# A helical minibinder against a DUF3861 protein

The target was a DUF3861 domain-containing protein from Pseudomonadota. The site was largely helical, with hydrophobic side chains, several of them methionines, lying among lysines and other polar residues.

Target sequence: MTGHLYKVTVEPLEDRKGNPVEAAPLCFEARCHDDLFAVVDKLQEKMPLSEADTQAFAVGLKLFSEVMMKNRDNPLFKSFKPAFTEFMMALKKG

Starting binder, 72 residues with three helices: GEEEEEEEDAYDIAVFILAWYFILVPDGEEPSKETALKILNNYKDYFDDNEEEFEKVVDAFLELLKEEEEEQ

Nothing was measured at the bench: all structures and outcomes were computed. Each variant was built on, and compared with, the best design so far, called the incumbent.

## Tyrosine 43 to serine

Mutating tyrosine 43 to serine, in the binder's second helix, left predicted affinity about the same. Tyrosine had rested against target His33 and hydrogen-bonded to target Asp34 and Lys62, whereas serine only grazed His33. New contacts elsewhere, including a hydrogen bond from binder Asp45 to the backbone of target Thr2, may have compensated. Tyrosine stayed.

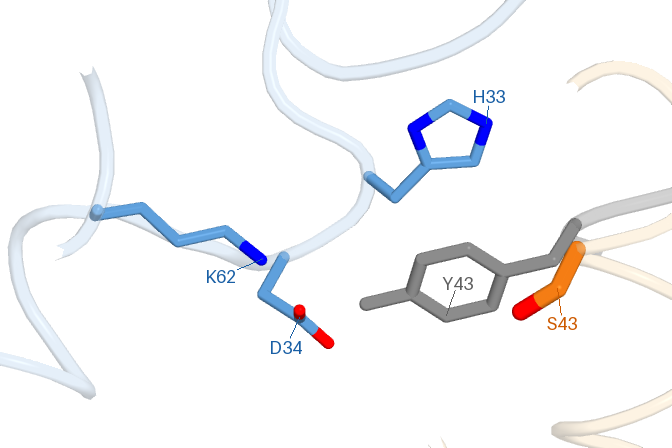
Tyrosine 43 to serine near target His33, Asp34 and Lys62, with the old side chain gray, the new one orange and target residues blue. Each close-up shows one of several predicted models, with close polar atoms joined by dashes; the text counts only contacts that most of the models share.

## Glutamate 68 to histidine

Changing glutamate 68 to histidine, in the third helix, made little difference to computed binding. Glutamate's salt bridge to target Lys92 disappeared and histidine found no lasting partner, so the bridge seemed dispensable here. The incumbent stood.

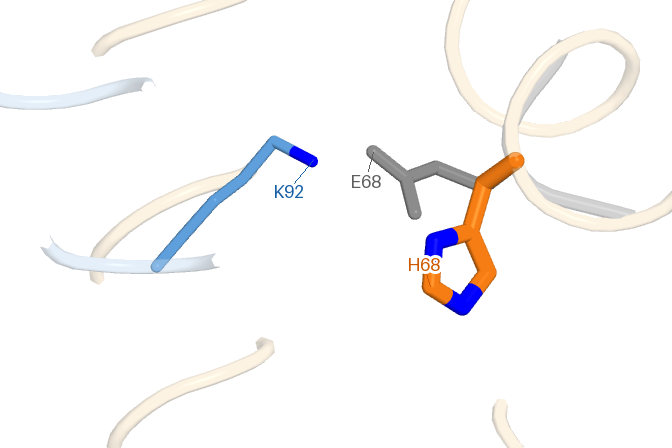
Glutamate 68 to histidine beside target Lys92.

## Aspartate 45 to glutamate

The mutation of aspartate 45 to glutamate, in the second helix, was expected to reduce affinity and was not kept. Aspartate had hydrogen-bonded to target His33; glutamate bonded to the backbone of target Thr2 instead. The charge was unchanged, suggesting that the shorter side chain placed its carboxylate more usefully.

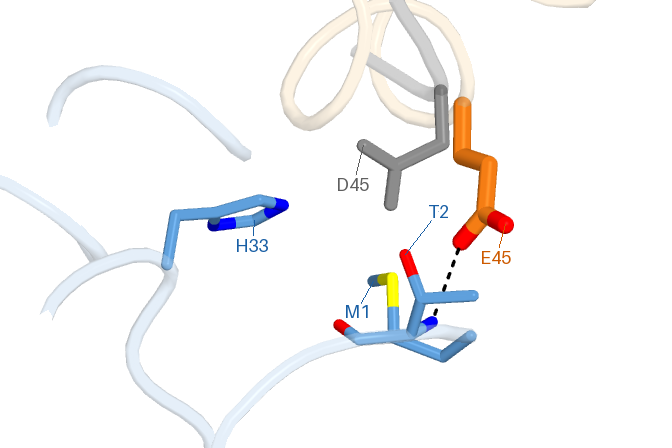
Aspartate 45 to glutamate with target Met1, Thr2 and His33.

## Glutamate 68 to lysine

With glutamate 68 changed to lysine, computed binding went down, and glutamate was retained. The salt bridge to target Lys92 was lost, as was the contact of binder Tyr46 with target Lys70. Since histidine had been tolerated without the bridge, repulsion from Lys92 was a plausible cause.

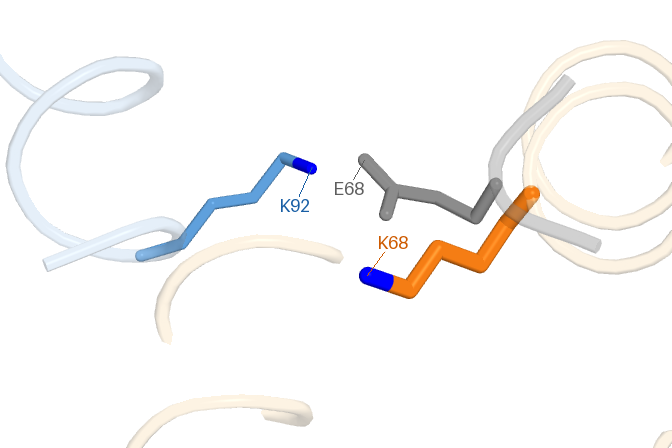
Glutamate 68 to lysine beside target Lys92.

## Tryptophan 20 to glutamate

Mutating tryptophan 20 to glutamate, in the first helix, gave a poorer predicted binder. The indole had nestled among target Val39, Leu61, Lys62 and Met88. Glutamate formed a salt bridge with Lys62 but gave up the hydrophobic partners and lay near the like charge of target Asp34. Binder Val25 and Asp27 also lost hold of target Lys42. An ion pair apparently could not replace the large ring, which stayed.

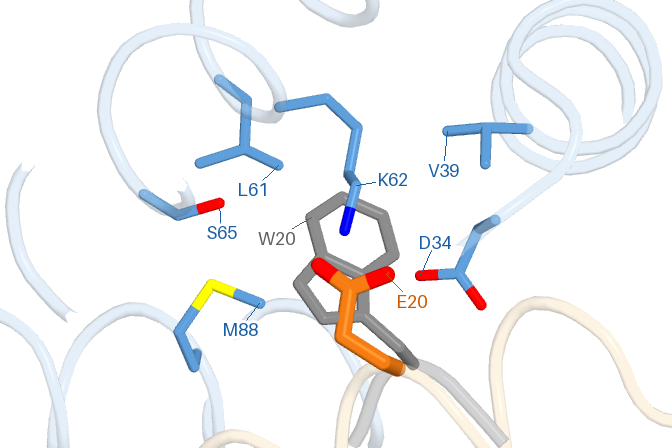
Tryptophan 20 to glutamate among target Asp34, Val39, Leu61, Lys62, Ser65 and Met88.

## Glutamate 71 to aspartate

Shortening glutamate 71 to aspartate, at the end of the third helix, had no clear effect on predicted affinity. Glutamate had only brushed target Lys93 and aspartate made no persistent contact, as befitted a peripheral position. The mutation was not adopted.

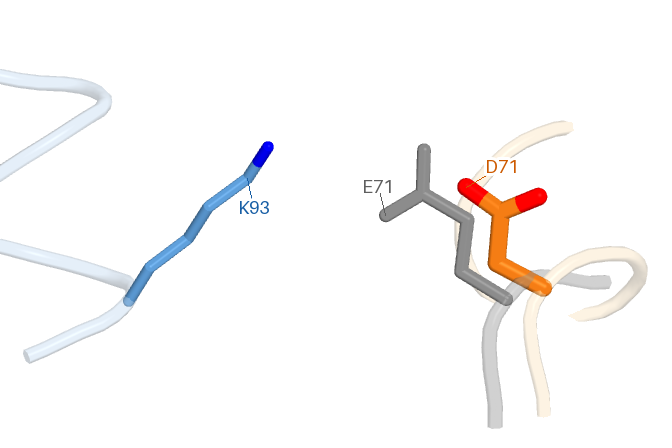
Glutamate 71 to aspartate near target Lys93.

## Tyrosine 46 to methionine

The variant with tyrosine 46 changed to methionine, in the second helix, was predicted to bind better and became the incumbent. Methionine gave up tyrosine's hydrogen bonds to target His33 and Glu66, but still lay against target Met69 and Lys70 and kept the backbone hydrogen bond to target Arg72. Meanwhile binder Trp20 gained a hydrogen bond to target Ser65, binder Asp45 bonded to the backbone of target Thr2, and binder Phe47 met Arg72. The flexible side chain may have let its surroundings settle more closely.

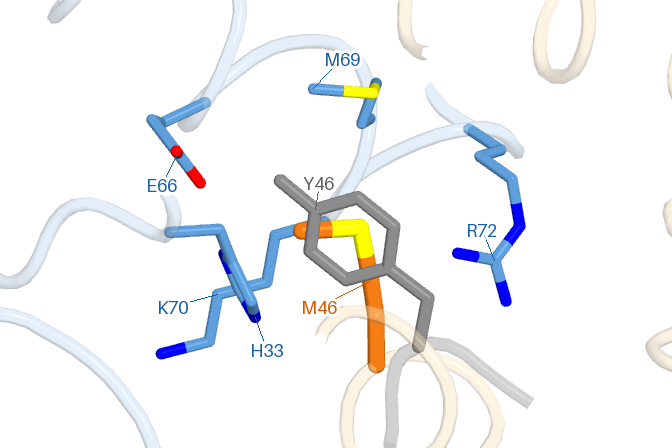
Tyrosine 46 to methionine with target His33, Glu66, Met69, Lys70 and Arg72.

## Tyrosine 43 to phenylalanine

Computed binding fell when tyrosine 43 was mutated to phenylalanine, so tyrosine remained. The ring still touched target His33 and Met69, but without the hydroxyl it could not hydrogen-bond to target Asp34 and Lys62. Serine had lost those bonds harmlessly, although in an earlier incumbent. The difficulty may therefore have been a bulky, wholly nonpolar ring beside charged groups.

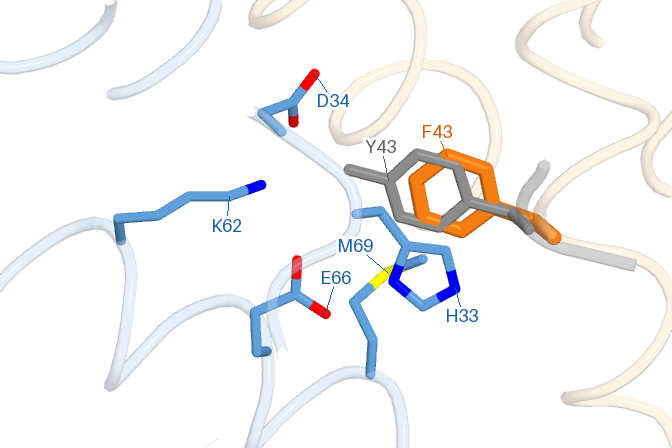
Tyrosine 43 to phenylalanine with target His33, Asp34, Lys62, Glu66 and Met69.

## Glutamate 68 to arginine

Changing glutamate 68 to arginine was expected to reduce affinity, and the incumbent stood. Arginine held no target residue consistently, and binder Ile13 lost contact with target Met69. As with lysine, a positive charge probably sat poorly near glutamate's former partner, target Lys92.

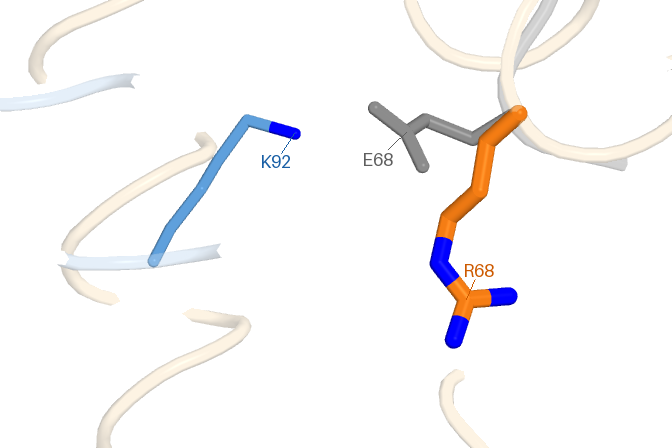
Glutamate 68 to arginine beside target Lys92.

## Phenylalanine 22 to valine

Predicted affinity held roughly steady when phenylalanine 22, in the first helix, was changed to valine. Both side chains leaned on target Lys92, and binder Trp20 picked up a contact with target Leu43. The aromatic ring seemed unnecessary, but without a gain the mutation was set aside.

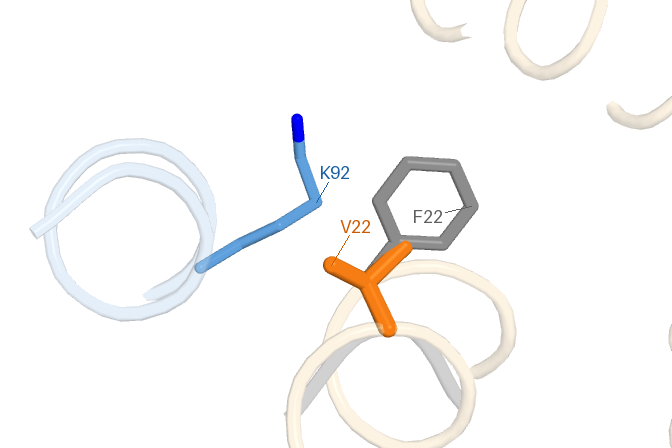
Phenylalanine 22 to valine beside target Lys92.

## Alanine 19 to leucine

Enlarging alanine 19 to leucine, in the first helix, produced a poorer predicted binder that was discarded. Alanine had fitted against target Met88 and Lys92; leucine touched target Met88 and Met89. Further along, binder Asp12 and Val15 lost interactions with target Thr85, and binder Asp9 switched its salt bridge from target Lys81 to Arg72. The added bulk probably displaced the helix.

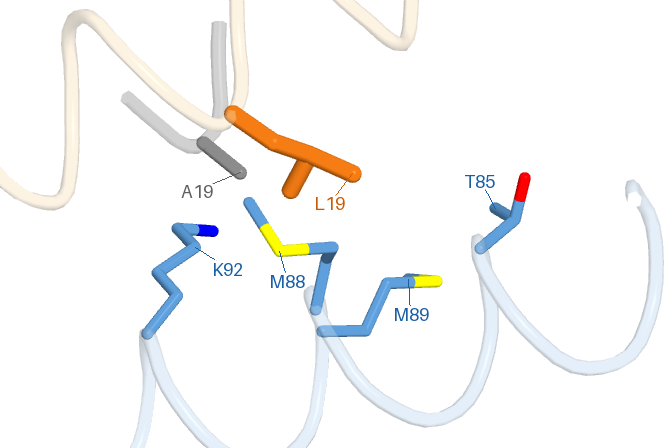
Alanine 19 to leucine with target Thr85, Met88, Met89 and Lys92.

## Tryptophan 20 to isoleucine

The variant carrying tryptophan 20 to isoleucine was predicted to bind worse and was dropped. Isoleucine touched only target Asp34, abandoning the pocket of target Val39, Leu61, Lys62 and Met88 and the hydrogen bond to target Ser65. Binder Ile13 also parted from target Met69 and Arg72. Hydrophobicity alone appeared insufficient: like glutamate, isoleucine lacked the indole's reach and breadth.

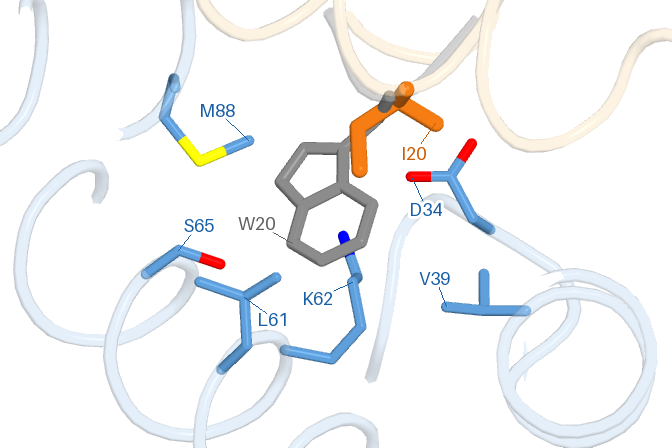
Tryptophan 20 to isoleucine among target Asp34, Val39, Leu61, Lys62, Ser65 and Met88.

## Isoleucine 13 to valine, phenylalanine 47 to glutamate and glutamate 68 to threonine

Combining isoleucine 13 to valine, phenylalanine 47 to glutamate and glutamate 68 to threonine, one in each helix, sent computed binding sharply down. Valine kept isoleucine's contacts with target Met69 and Arg72, and Glu47 replaced ring packing on Arg72 with a salt bridge. Thr68 scarcely reached target Lys92. Elsewhere, hydrogen bonds from binder Asp12 to target Thr85 and from binder Tyr43 to target Lys62 disappeared. The loss could not be assigned to any one mutation, and none was kept.

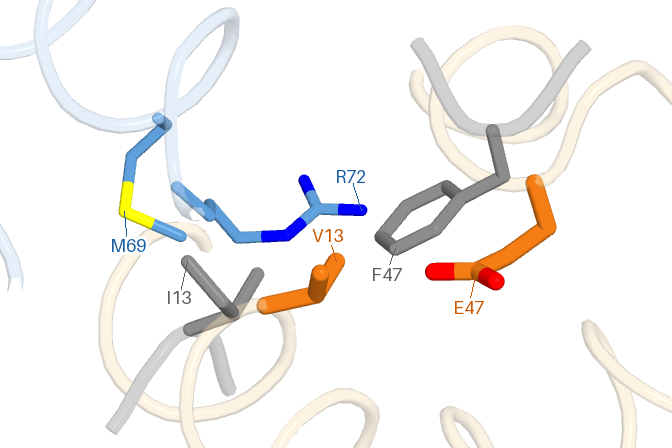
Isoleucine 13 to valine and phenylalanine 47 to glutamate with target Met69 and Arg72.

## Glutamate 68 to aspartate

Mutating glutamate 68 to aspartate lowered predicted affinity, and glutamate stayed. The salt bridge to target Lys92 survived, while binder Ile13 lost target Met69 and other first-helix contacts shifted. Reaching the lysine with a shorter side chain may have disturbed the fit, but the contacts gave no clear explanation. Charge alone could not account for the results at this position.

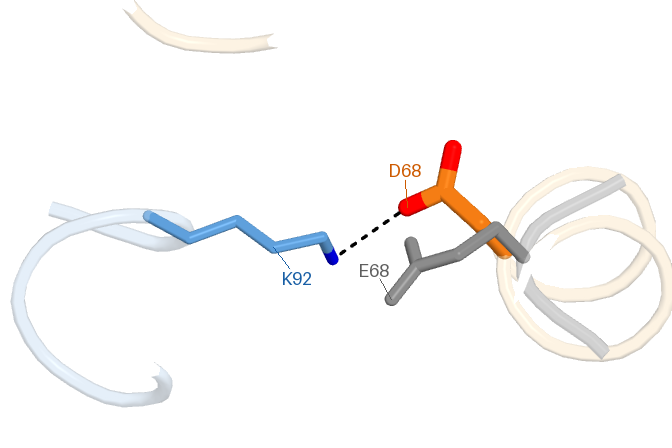
Glutamate 68 to aspartate beside target Lys92.

## Valine 15 to alanine

Trimming valine 15 to alanine, in the first helix, was expected to enhance affinity, and this variant became the incumbent. Valine had pressed against target Thr85 and Met89, which alanine only skimmed, while binder Leu18 gained a contact with target Lys92. Less bulk may have eased the approach of the two helices, and alanine also favors helical structure more than valine does.

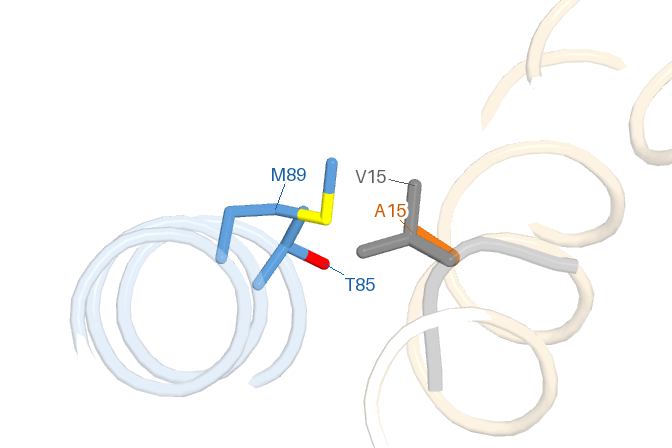
Valine 15 to alanine with target Thr85 and Met89.

## Phenylalanine 16 to isoleucine

Changing the neighboring phenylalanine 16 to isoleucine yielded a better predicted binder, which took over as incumbent. The ring had touched target Met68, Met69, Lys81, Phe84 and Thr85; isoleucine retained Met69, Phe84 and Thr85. Binder Asp12 now packed against Thr85 and binder Ala15 against target Met89, although binder Leu18 left target Lys92. A compact hydrophobic side chain seemed to let this stretch of helix sit more snugly.

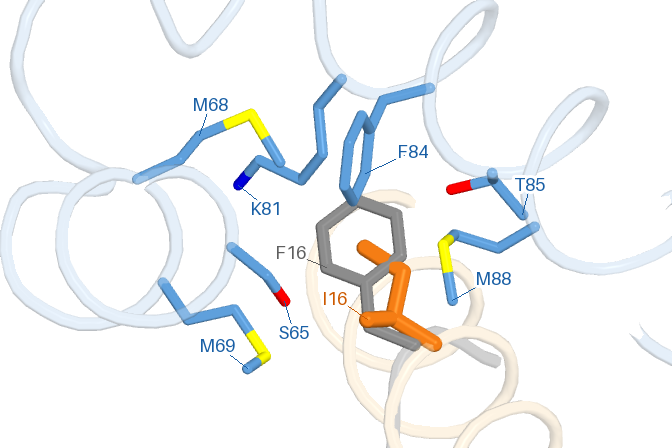
Phenylalanine 16 to isoleucine among target Ser65, Met68, Met69, Lys81, Phe84, Thr85 and Met88.

## Valine 25 to leucine, methionine 46 to alanine and glutamate 53 to methionine

Together, valine 25 to leucine, methionine 46 to alanine and glutamate 53 to methionine left computed binding essentially unchanged, and none was adopted. Leu25, in the loop after the first helix, kept the backbone hydrogen bond to target Lys42. Ala46 kept its own to target Arg72 but no longer covered target Met69 and Lys70. Met53, in the third helix, forfeited a salt bridge to Arg72. Binder Asp49 paired with that arginine instead, and binder Ile17 replaced Ile16 against Met69, possibly offsetting the losses.

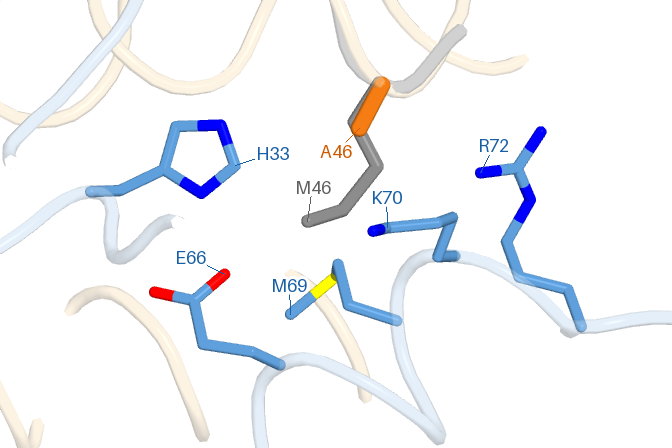
Methionine 46 to alanine with target His33, Glu66, Met69, Lys70 and Arg72.

## Aspartate 12 to glutamine, tyrosine 43 to histidine and methionine 46 to tyrosine

Computed binding went up with aspartate 12 to glutamine, tyrosine 43 to histidine and methionine 46 to tyrosine, and all were carried into the new incumbent. In the first helix, Gln12 lost aspartate's hydrogen bond to target Thr85 but lay across target Lys81, Pro82 and Thr85. His43 kept only the contact with target His33. The restored Tyr46 regained hydrogen bonds to target His33 and Glu66, and binder Ile17 reached target Met69. Tyrosine, previously outdone by methionine, may have fitted better beside the smaller His43, but no mutation could be credited individually.

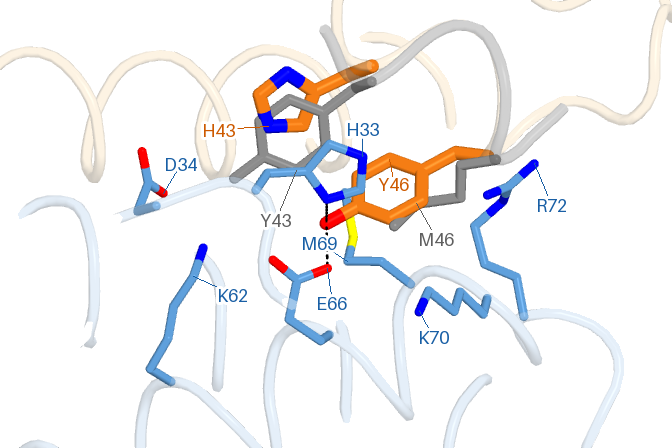
Methionine 46 to tyrosine and tyrosine 43 to histidine with target His33, Asp34, Lys62, Glu66, Met69, Lys70 and Arg72.

## Phenylalanine 22 to methionine

The mutation of phenylalanine 22 to methionine was about neutral for predicted affinity, and the incumbent stood. Methionine rested on target Lys92, as phenylalanine and valine had, suggesting that various nonpolar side chains could serve against the lysine's aliphatic stem.

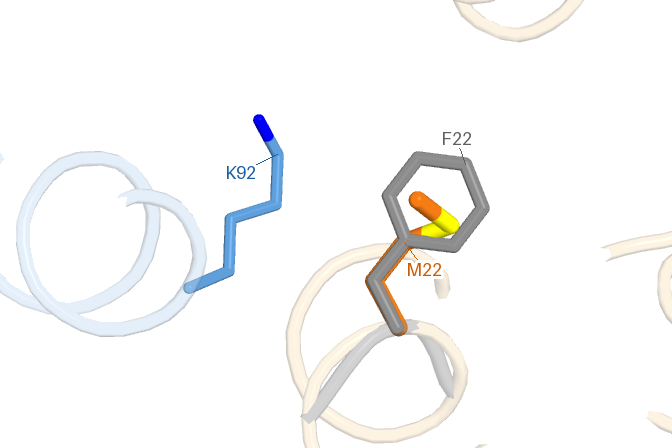
Phenylalanine 22 to methionine beside target Lys92.

## The resulting design and the target's preferences

The best design overall differed from the start by Gln12, Ala15, Ile16 and His43. It was predicted to bind far better than the starting binder, with a confidently modelled interface.

Final sequence: GEEEEEEEDAYQIAAIILAWYFILVPDGEEPSKETALKILNNHKDYFDDNEEEFEKVVDAFLELLKEEEEEQ

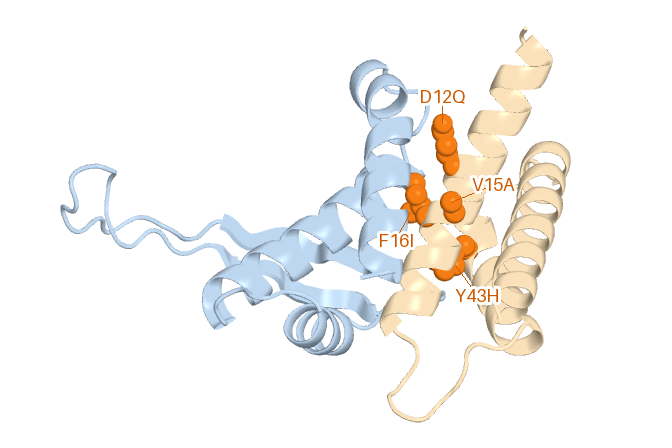
The whole final complex, with the target pale blue, the binder pale orange and side chains that differ from the start as orange spheres.

The predictions favored a first helix anchored by Trp20, whose indole filled the pocket of target Val39, Leu61, Lys62 and Met88 and hydrogen-bonded to target Ser65. Around it they favored modest bulk: alanine at binder positions 15 and 19, facing target Met88 and Met89, and isoleucine at 16, against target Met69 and Phe84. Binder Ile13, Ile17, Ile23 and Leu24 extended this nonpolar face, though none was tested alone. Position 22 accepted each hydrophobic residue tried.

In the second helix, the models preferred aspartate to glutamate at 45, beside target His33. Binder His43 and Tyr46 did well in combination with Gln12, while methionine at 46 was preferred in the starting background. At the rim, binder acids paired with target Lys42, Arg72, Lys81 and Lys92, and no replacement improved on Glu68.

The predictions argued against glutamate or isoleucine at binder position 20, added bulk at 19, phenylalanine at 43, and lysine, arginine or aspartate at 68. Overall, they appeared to favor a well-seated helix with one large anchor over extra bulk or additional ion pairs.